The target is a HIT domain-containing protein from the bacterial family Devosiaceae. The site combines its C-terminal helix with a neighboring strand and loops, and the binder is a 93-residue helical miniprotein.

Target sequence: MSAPADTVVGQRVALAREGRNPWLVARVSSGWVVMSDKQVVPGQLILLADPVVTTLNDLGPRERISFLTDMVLIGDALLAVTGCLRVNYDILGNTDPALHAHIVPRYVSETEERRVMPIWLYDWSTAELFSEDIHGELRRALGVEIARLTLAQAAE

Starting binder: MLTEKNKEKIKKILDKAYDKLKEDGNPVAKGTDDDGFIEQFFALGKDEFIEVLQKFLKEQGINASKEDLKELLEDKEFRELILKLYKNLQTNQ

Computed backbone of the complex, before any changes:
Amino acid sequence: MSAPADTVVGQRVALAREGRNPWLVARVSSGWVVMSDKQVVPGQLILLADPVVTTLNDLGPRERISFLTDMVLIGDALLAVTGCLRVNYDILGNTDPALHAHIVPRYVSETEERRVMPIWLYDWSTAELFSEDIHGELRRALGVEIARLTLAQAAE
Amino acid sequence: MLTEKNKEKIKKILDKAYDKLKEDGNPVAKGTDDDGFIEQFFALGKDEFIEVLQKFLKEQGINASKEDLKELLEDKEFRELILKLYKNLQTNQ
Repeated sequence: MSAPADTVVGQRVALAREGRNPWLVARVSSGWVVMSDKQVVPGQLILLADPVVTTLNDLGPRERISFLTDMVLIGDALLAVTGCLRVNYDILGNTDPALHAHIVPRYVSETEERRVMPIWLYDWSTAELFSEDIHGELRRALGVEIARLTLAQAAE
Repeated sequence: MLTEKNKEKIKKILDKAYDKLKEDGNPVAKGTDDDGFIEQFFALGKDEFIEVLQKFLKEQGINASKEDLKELLEDKEFRELILKLYKNLQTNQ
């Protein structure tokens, strides 16, 4: 098993810490929110845990609550910005074994057949790669909304 | 146009938000608070952050223009608080 820092997640967290992550959307308490490098559906996000750990269960109790709460906050931003039907949340780690959560908007414009599938069953070979020209405005809007929701949560 | 009463409300709201962010262990950026720091390292620029404040305050019942909020940055006490919030919501470098 690779050390968590040597994973793609670990490398992308290192880039975010250095201000050099080209997918960066926002910082939250538990880590970094980035656009997925493949946008299988527009607005597909990843929460990269920082500190970088292997699994969700490696976090202490307070850090677990923080990570899970941040996932929902990010999902709320997706609902507000994109008007998606619902949000899917996936914490996996079989291929890239460091803690990250996929936070995926699902749309009425997806066919009914596809809407009942996890996005992992989609054809990824034709997915748009993230690019500033296509997705930059969405990235900006999500960053603004995540920051606003963070302030709103703090004011409760 | 911001009255002194509205400025006081804004200060209380922002103080409370900052204290909660700090208490909950959210990252607090330390370092300089100049515009060069913002441009070099963050996805969220100064204009985007003013947008965040405007939307947040509107939800709290305060309608402030972007010009009003930029003027608050001329007040030393508000500037210090706003920059602390900004750094807390950005990347930690």

All structures and binding effects here come from modeling, and none has been checked by experiment. Each step makes substitutions in the baseline, the best binder so far.

What happens with L21→V/L85→F? Binder L21, in helix 1, rests against target A154, while L85, in helix 5, grazes target L151.

Prediction: Computed binding goes down, with no reliable pose. A shortened contact or a crowding ring could be responsible, but the two are not tested separately.

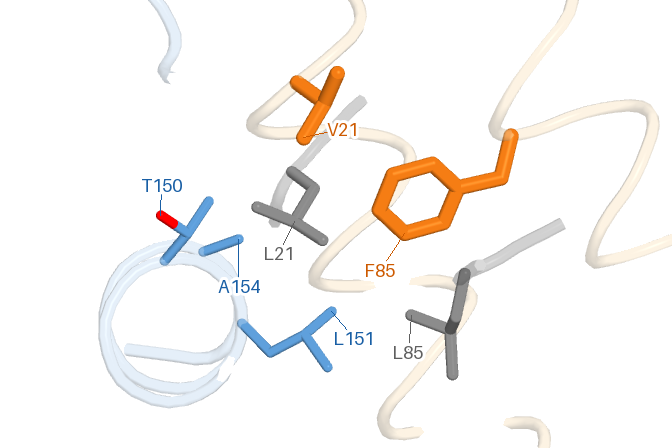
L21→V/L85→F near target T150, L151 and A154, with old side chains gray, new ones orange and target residues blue. These views use one predicted model apiece and draw its polar contacts as dashes; some don't hold up in repeat predictions, and the text doesn't count them.

How about P27→I/V52→A? The binder's loop residue P27 has no stable target contact, and V52, in helix 3, lies against target V144, A147 and R148.

Prediction: The pair comes out ahead and becomes the baseline. A52 keeps the same partners, while I27 stays off the target. The binder shifts, bringing its A43 against target A26. Alanine may let the helices sit closer, though I27 could also contribute by reshaping its loop.

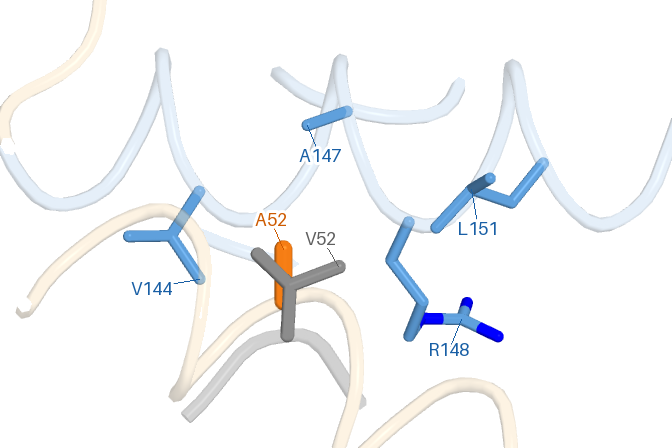
V52→A beside target V144, A147, R148 and L151.

What does D24→W/F41→D/A43→I/K55→Y do? Binder D24 has no consistent partner, F41 brushes target R27, A43 sits on target L24 and A26, and K55 lies along target R148.

Prediction: Computed binding drops, and no dependable pose emerges. Isoleucine might crowd the target strand, but any of the four could be at fault.

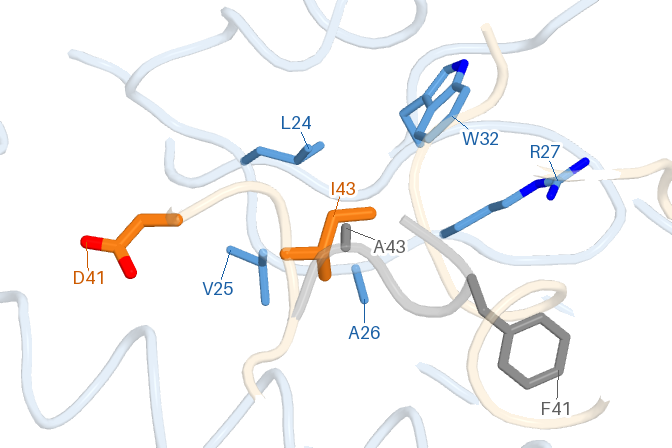
A43→I and F41→D near target L24, A26, R27 and W32.

What follows from F56→W alone? This residue in binder helix 3 covers target L151, A152 and A155.

Prediction: Computed binding falls sharply, leaving no convincing pose. Tryptophan's double ring is probably too large for this shallow helical surface.

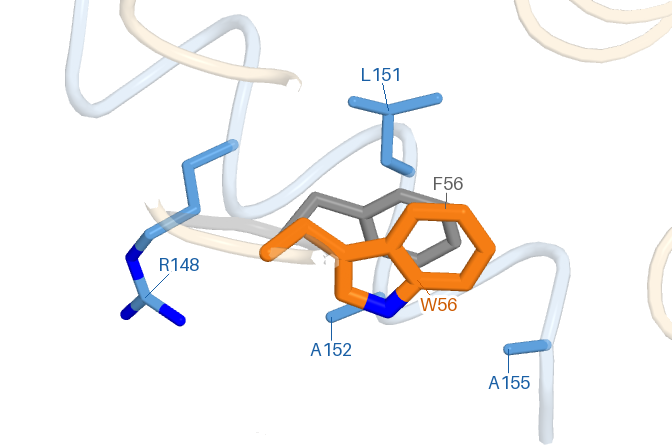
F56→W beside target R148, L151, A152 and A155.

Does E23→N/E48→I matter? Binder E23 skims target R62, while E48 touches target V144 and forms a salt bridge with R140.

Prediction: Predicted binding is essentially unchanged, so the baseline stays. N23 has no regular partner. In a shifted pose, I48 lies against target R140 and V144, so nonpolar packing may offset the lost salt bridge.

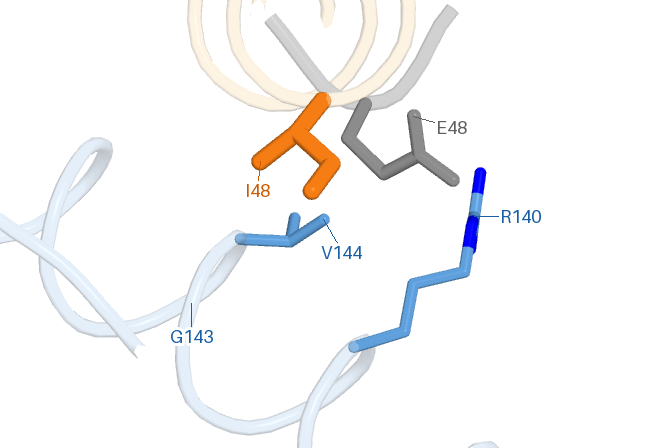
E48→I beside target R140, G143 and V144.

Where does F42→Y/A43→E/K55→P/F56→P lead? Binder F42 touches target A147 and shares a backbone hydrogen bond with target R27. Binder A43 meets target L24 and A26, while K55 and F56 line the target helix from R148 to A155.

Prediction: The variant finishes far behind, without a trustworthy pose. Proline cannot donate a backbone hydrogen bond, so two in a row likely disrupt helix 3. The other substitutions may add to the damage.

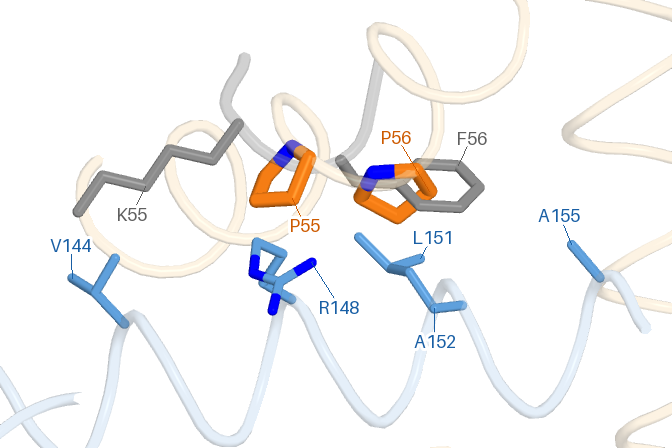
F56→P and K55→P overlaid on the baseline pose near target R148, L151, A152 and A155.

What about F56→V? The binder's phenylalanine still contacts target L151, A152 and A155.

Prediction: Computed binding goes up, and V56 is carried forward. Valine nestles against target R148, L151 and A152, while binder I13 and Q60 now reach target A155. Together with the tryptophan result, this suggests that a compact nonpolar side chain lets its neighbors close in.

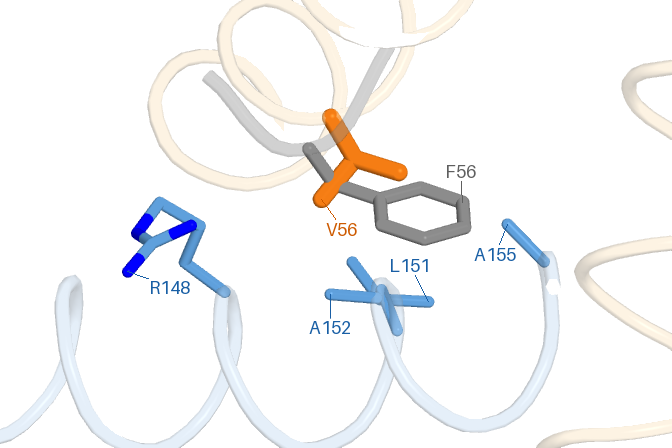
F56→V beside target R148, L151, A152 and A155.

How does K16→I/A17→I/D24→S/N26→Q fare? Binder K16 hydrogen-bonds to the target backbone at A154 and E156, and A17 grazes target L151 and A154. Binder D24 bonds to target S66 near the like-charged E63, and N26 bonds to target R27 and D50.

Prediction: Predicted binding is greatly reduced. The pose moves, with I17 pressing on target L151, A154 and A155 and I16 making only glancing contact. S24 has no lasting partner, and Q26 rests on target S29. Lost hydrogen bonds and added bulk at 17 are both plausible causes.

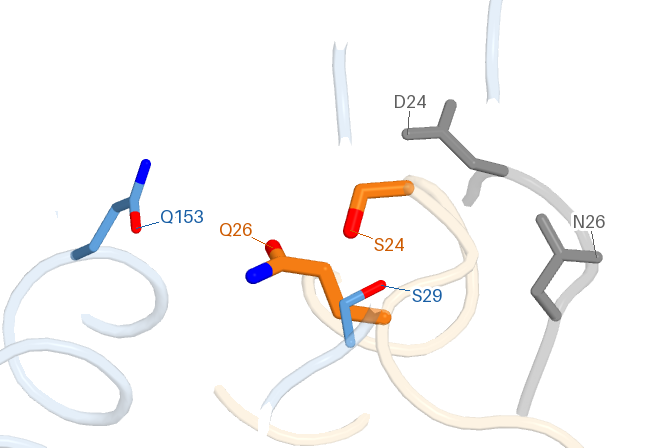
D24→S and N26→Q near target S29 and Q153, with the old binder overlaid on the new pose.

And A17→I/D24→Q? Binder A17 lightly meets target L151 and A154, while D24 sits by target S66 and E63.

Prediction: This pair comes out behind. I17 contacts target A154 and A155, and Q24 makes a backbone hydrogen bond with target R62. The binder shifts and its I13 leaves target A155, perhaps because I17 acts as a wedge.

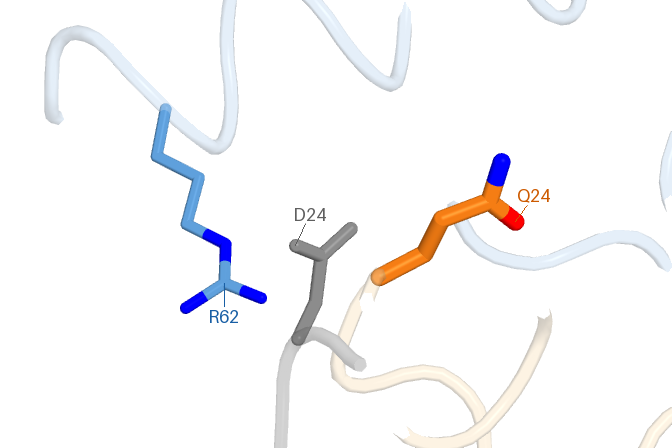
D24→Q near target R62, with the old binder overlaid on the new pose.

What is the effect of Q93→N? The binder's C-terminal residue has no persistent target contact.

Prediction: Computed binding holds about level, and the baseline stands. Asparagine also stays off the target, as one might expect of a similar amide on a loose end.

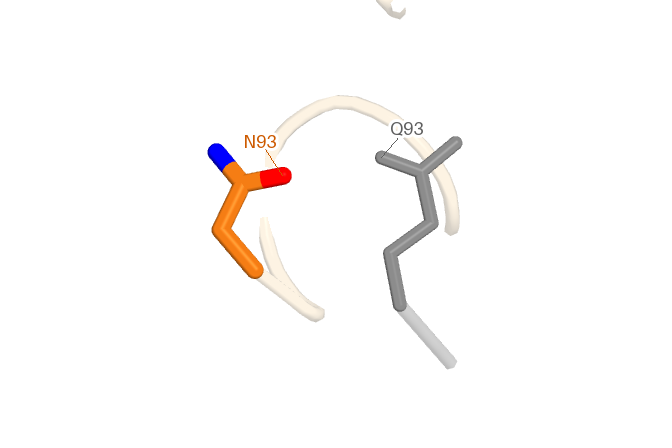
Q93→N in overlaid binders, with no target residue close enough to show.

What comes of L44→M/E48→A? The binder's loop residue L44 sits on target G143, and E48 lies against target R140 and V144.

Prediction: Computed binding goes down steeply. M44 extends to target A147, but A48 hardly reaches V144, and binder F42 loses its backbone bond to target R27. Since isoleucine seemed tolerated at 48, alanine may simply be too short, although methionine could also disturb the loop.

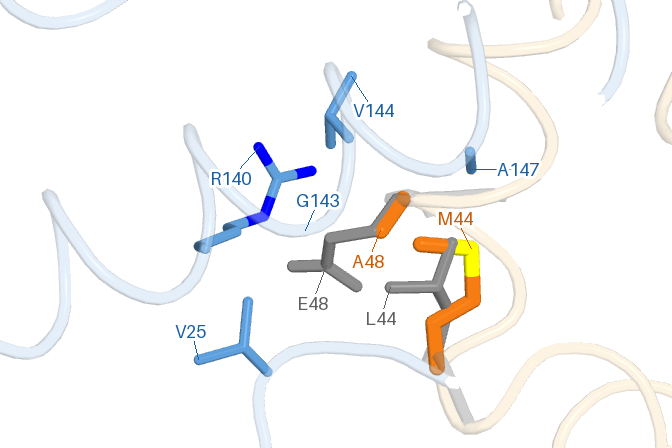
L44→M/E48→A near target V25, R140, G143, V144 and A147.

How does D24→S/L89→T/T91→I/Q93→N compare? Binder D24 bonds to target S66 close to E63, and the other three have no stable target partners.

Prediction: Predicted binding is improved, giving a new baseline. S24 hydrogen-bonds to target R27 and pairs backbones with target S29, while the other three remain off the target. These bonds and the removal of charge repulsion make serine the likeliest contributor. It is not isolated, however, and it also appeared in an earlier variant that fell far behind.

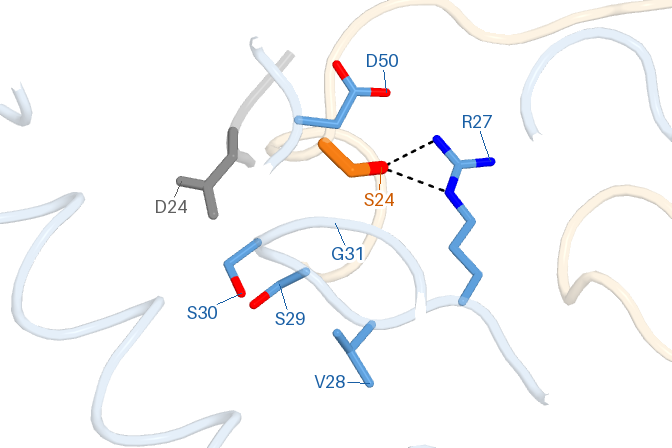
D24→S near target R27, S29 and D50, with the old binder overlaid on the new pose.

What does A17→M bring? This alanine in binder helix 1 only brushes target L151 and A154.

Prediction: It comes out far behind. Methionine reaches target T150 and A154, but binder L21 loses target V28 and T150, and binder E23 loses target S29. As with isoleucine here, extra bulk seems to displace neighboring contacts.

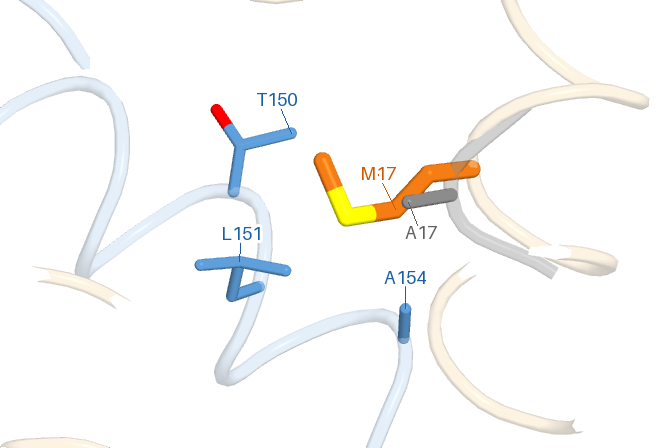
A17→M beside target T150, L151 and A154.

What happens with G25→D/N92→S? The binder's loop residue G25 skims target R27 and D50, and N92 has no regular target contact.

Prediction: Computed binding goes down. Neither new residue engages the target, and binder S24 loses its bond to target R27. The turn may need glycine's flexibility, or aspartate may be repelled by target D50.

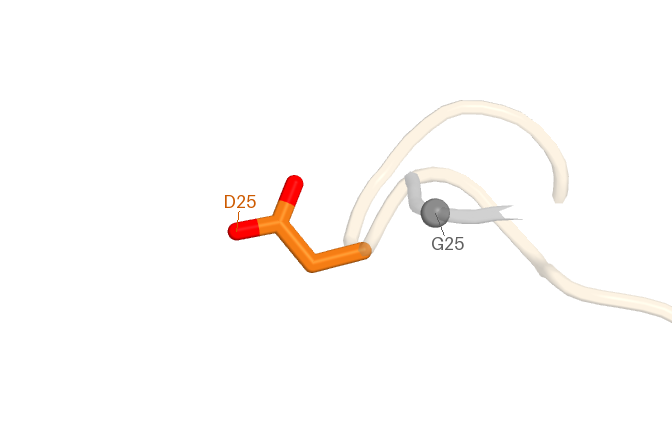
G25→D in overlaid binders, with no target residue close enough to show.

Where does E23→K/S24→D/A52→V/K55→A land? Binder E23 contacts target S29 and S66, and S24 bonds to target R27 and S29. Binder A52 meets target V144, A147 and R148, and K55 lies along R148.

Prediction: Predicted binding is much reduced. K23 finds target R27, S29 and D50, but D24 only grazes target R17. Of the target helix, V52 holds just R148, and A55 has no steady partner. Contacts probably thin out on both sides of the site, with no single substitution clearly to blame.

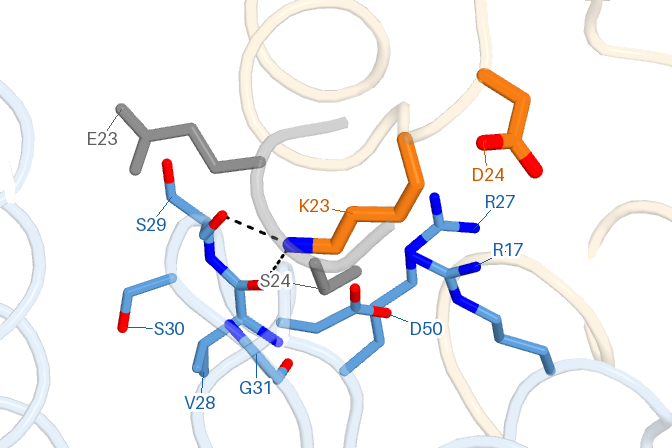
E23→K and S24→D near target R17, R27, S29 and D50, with the old binder overlaid on the new pose.

What about E48→L/A52→Y? Binder E48 rests on target R140 and V144, and A52 on target V144, A147 and R148.

Prediction: Computed binding drops heavily, with no reliable pose. Leucine resembles the isoleucine apparently tolerated at 48, so the stronger suspect is tyrosine, filling a space that suits alanine.

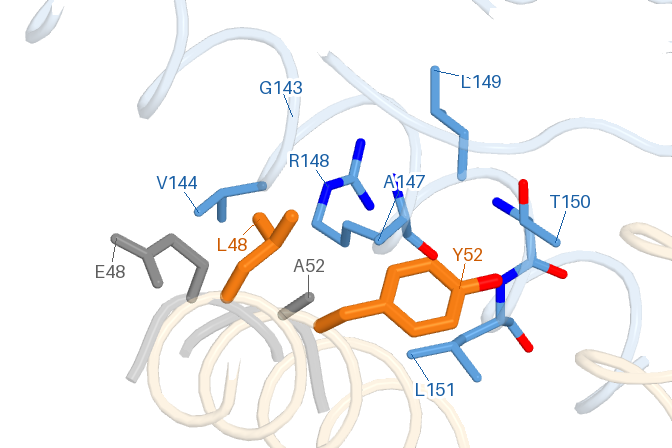
A52→Y and E48→L overlaid on the baseline pose near target V144, A147, R148 and L151.

The best design carries D24→S/P27→I/V52→A/F56→V/L89→T/T91→I/Q93→N. It comes out far ahead of the start in the prediction, with a confidently modeled interface.

Final binder: MLTEKNKEKIKKILDKAYDKLKESGNIVAKGTDDDGFIEQFFALGKDEFIEALQKVLKEQGINASKEDLKELLEDKEFRELILKLYKNTQINN

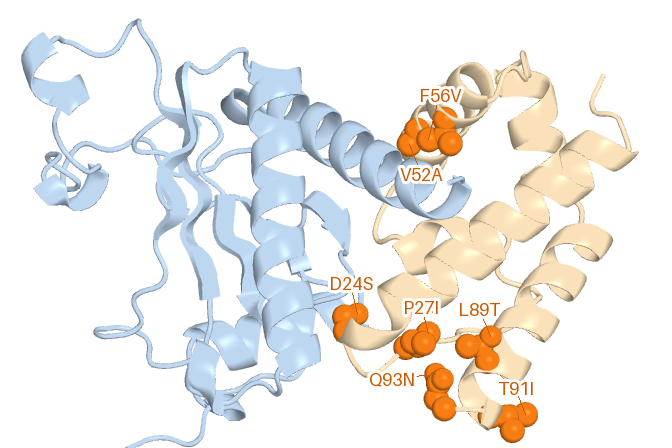
The final complex, with the target pale blue, the binder pale orange and side chains changed from the start as orange spheres.

The predictions favor a close fit along the target helix from V144 to A155, with compact nonpolar residues at binder positions 52 and 56 and alanine at 17. Binder I13 and L53 help cover target L151. Longer side chains line the edges: binder E51 and E59 form salt bridges with target R140 and R148, K55 lies along R148, and K16 bonds to the target's terminal backbone. Position 48 appears to need reach more than charge.

Against the target's strand and loop, the models favor hydrogen-bonding serine at binder position 24, glycine at 25, leucine at 21 and alanine at 43, though the evidence for these comes from combined substitutions. They disfavor large rings at 52 and 56, extra bulk at 17, prolines within helix 3, and probably aspartate at 24 or 25.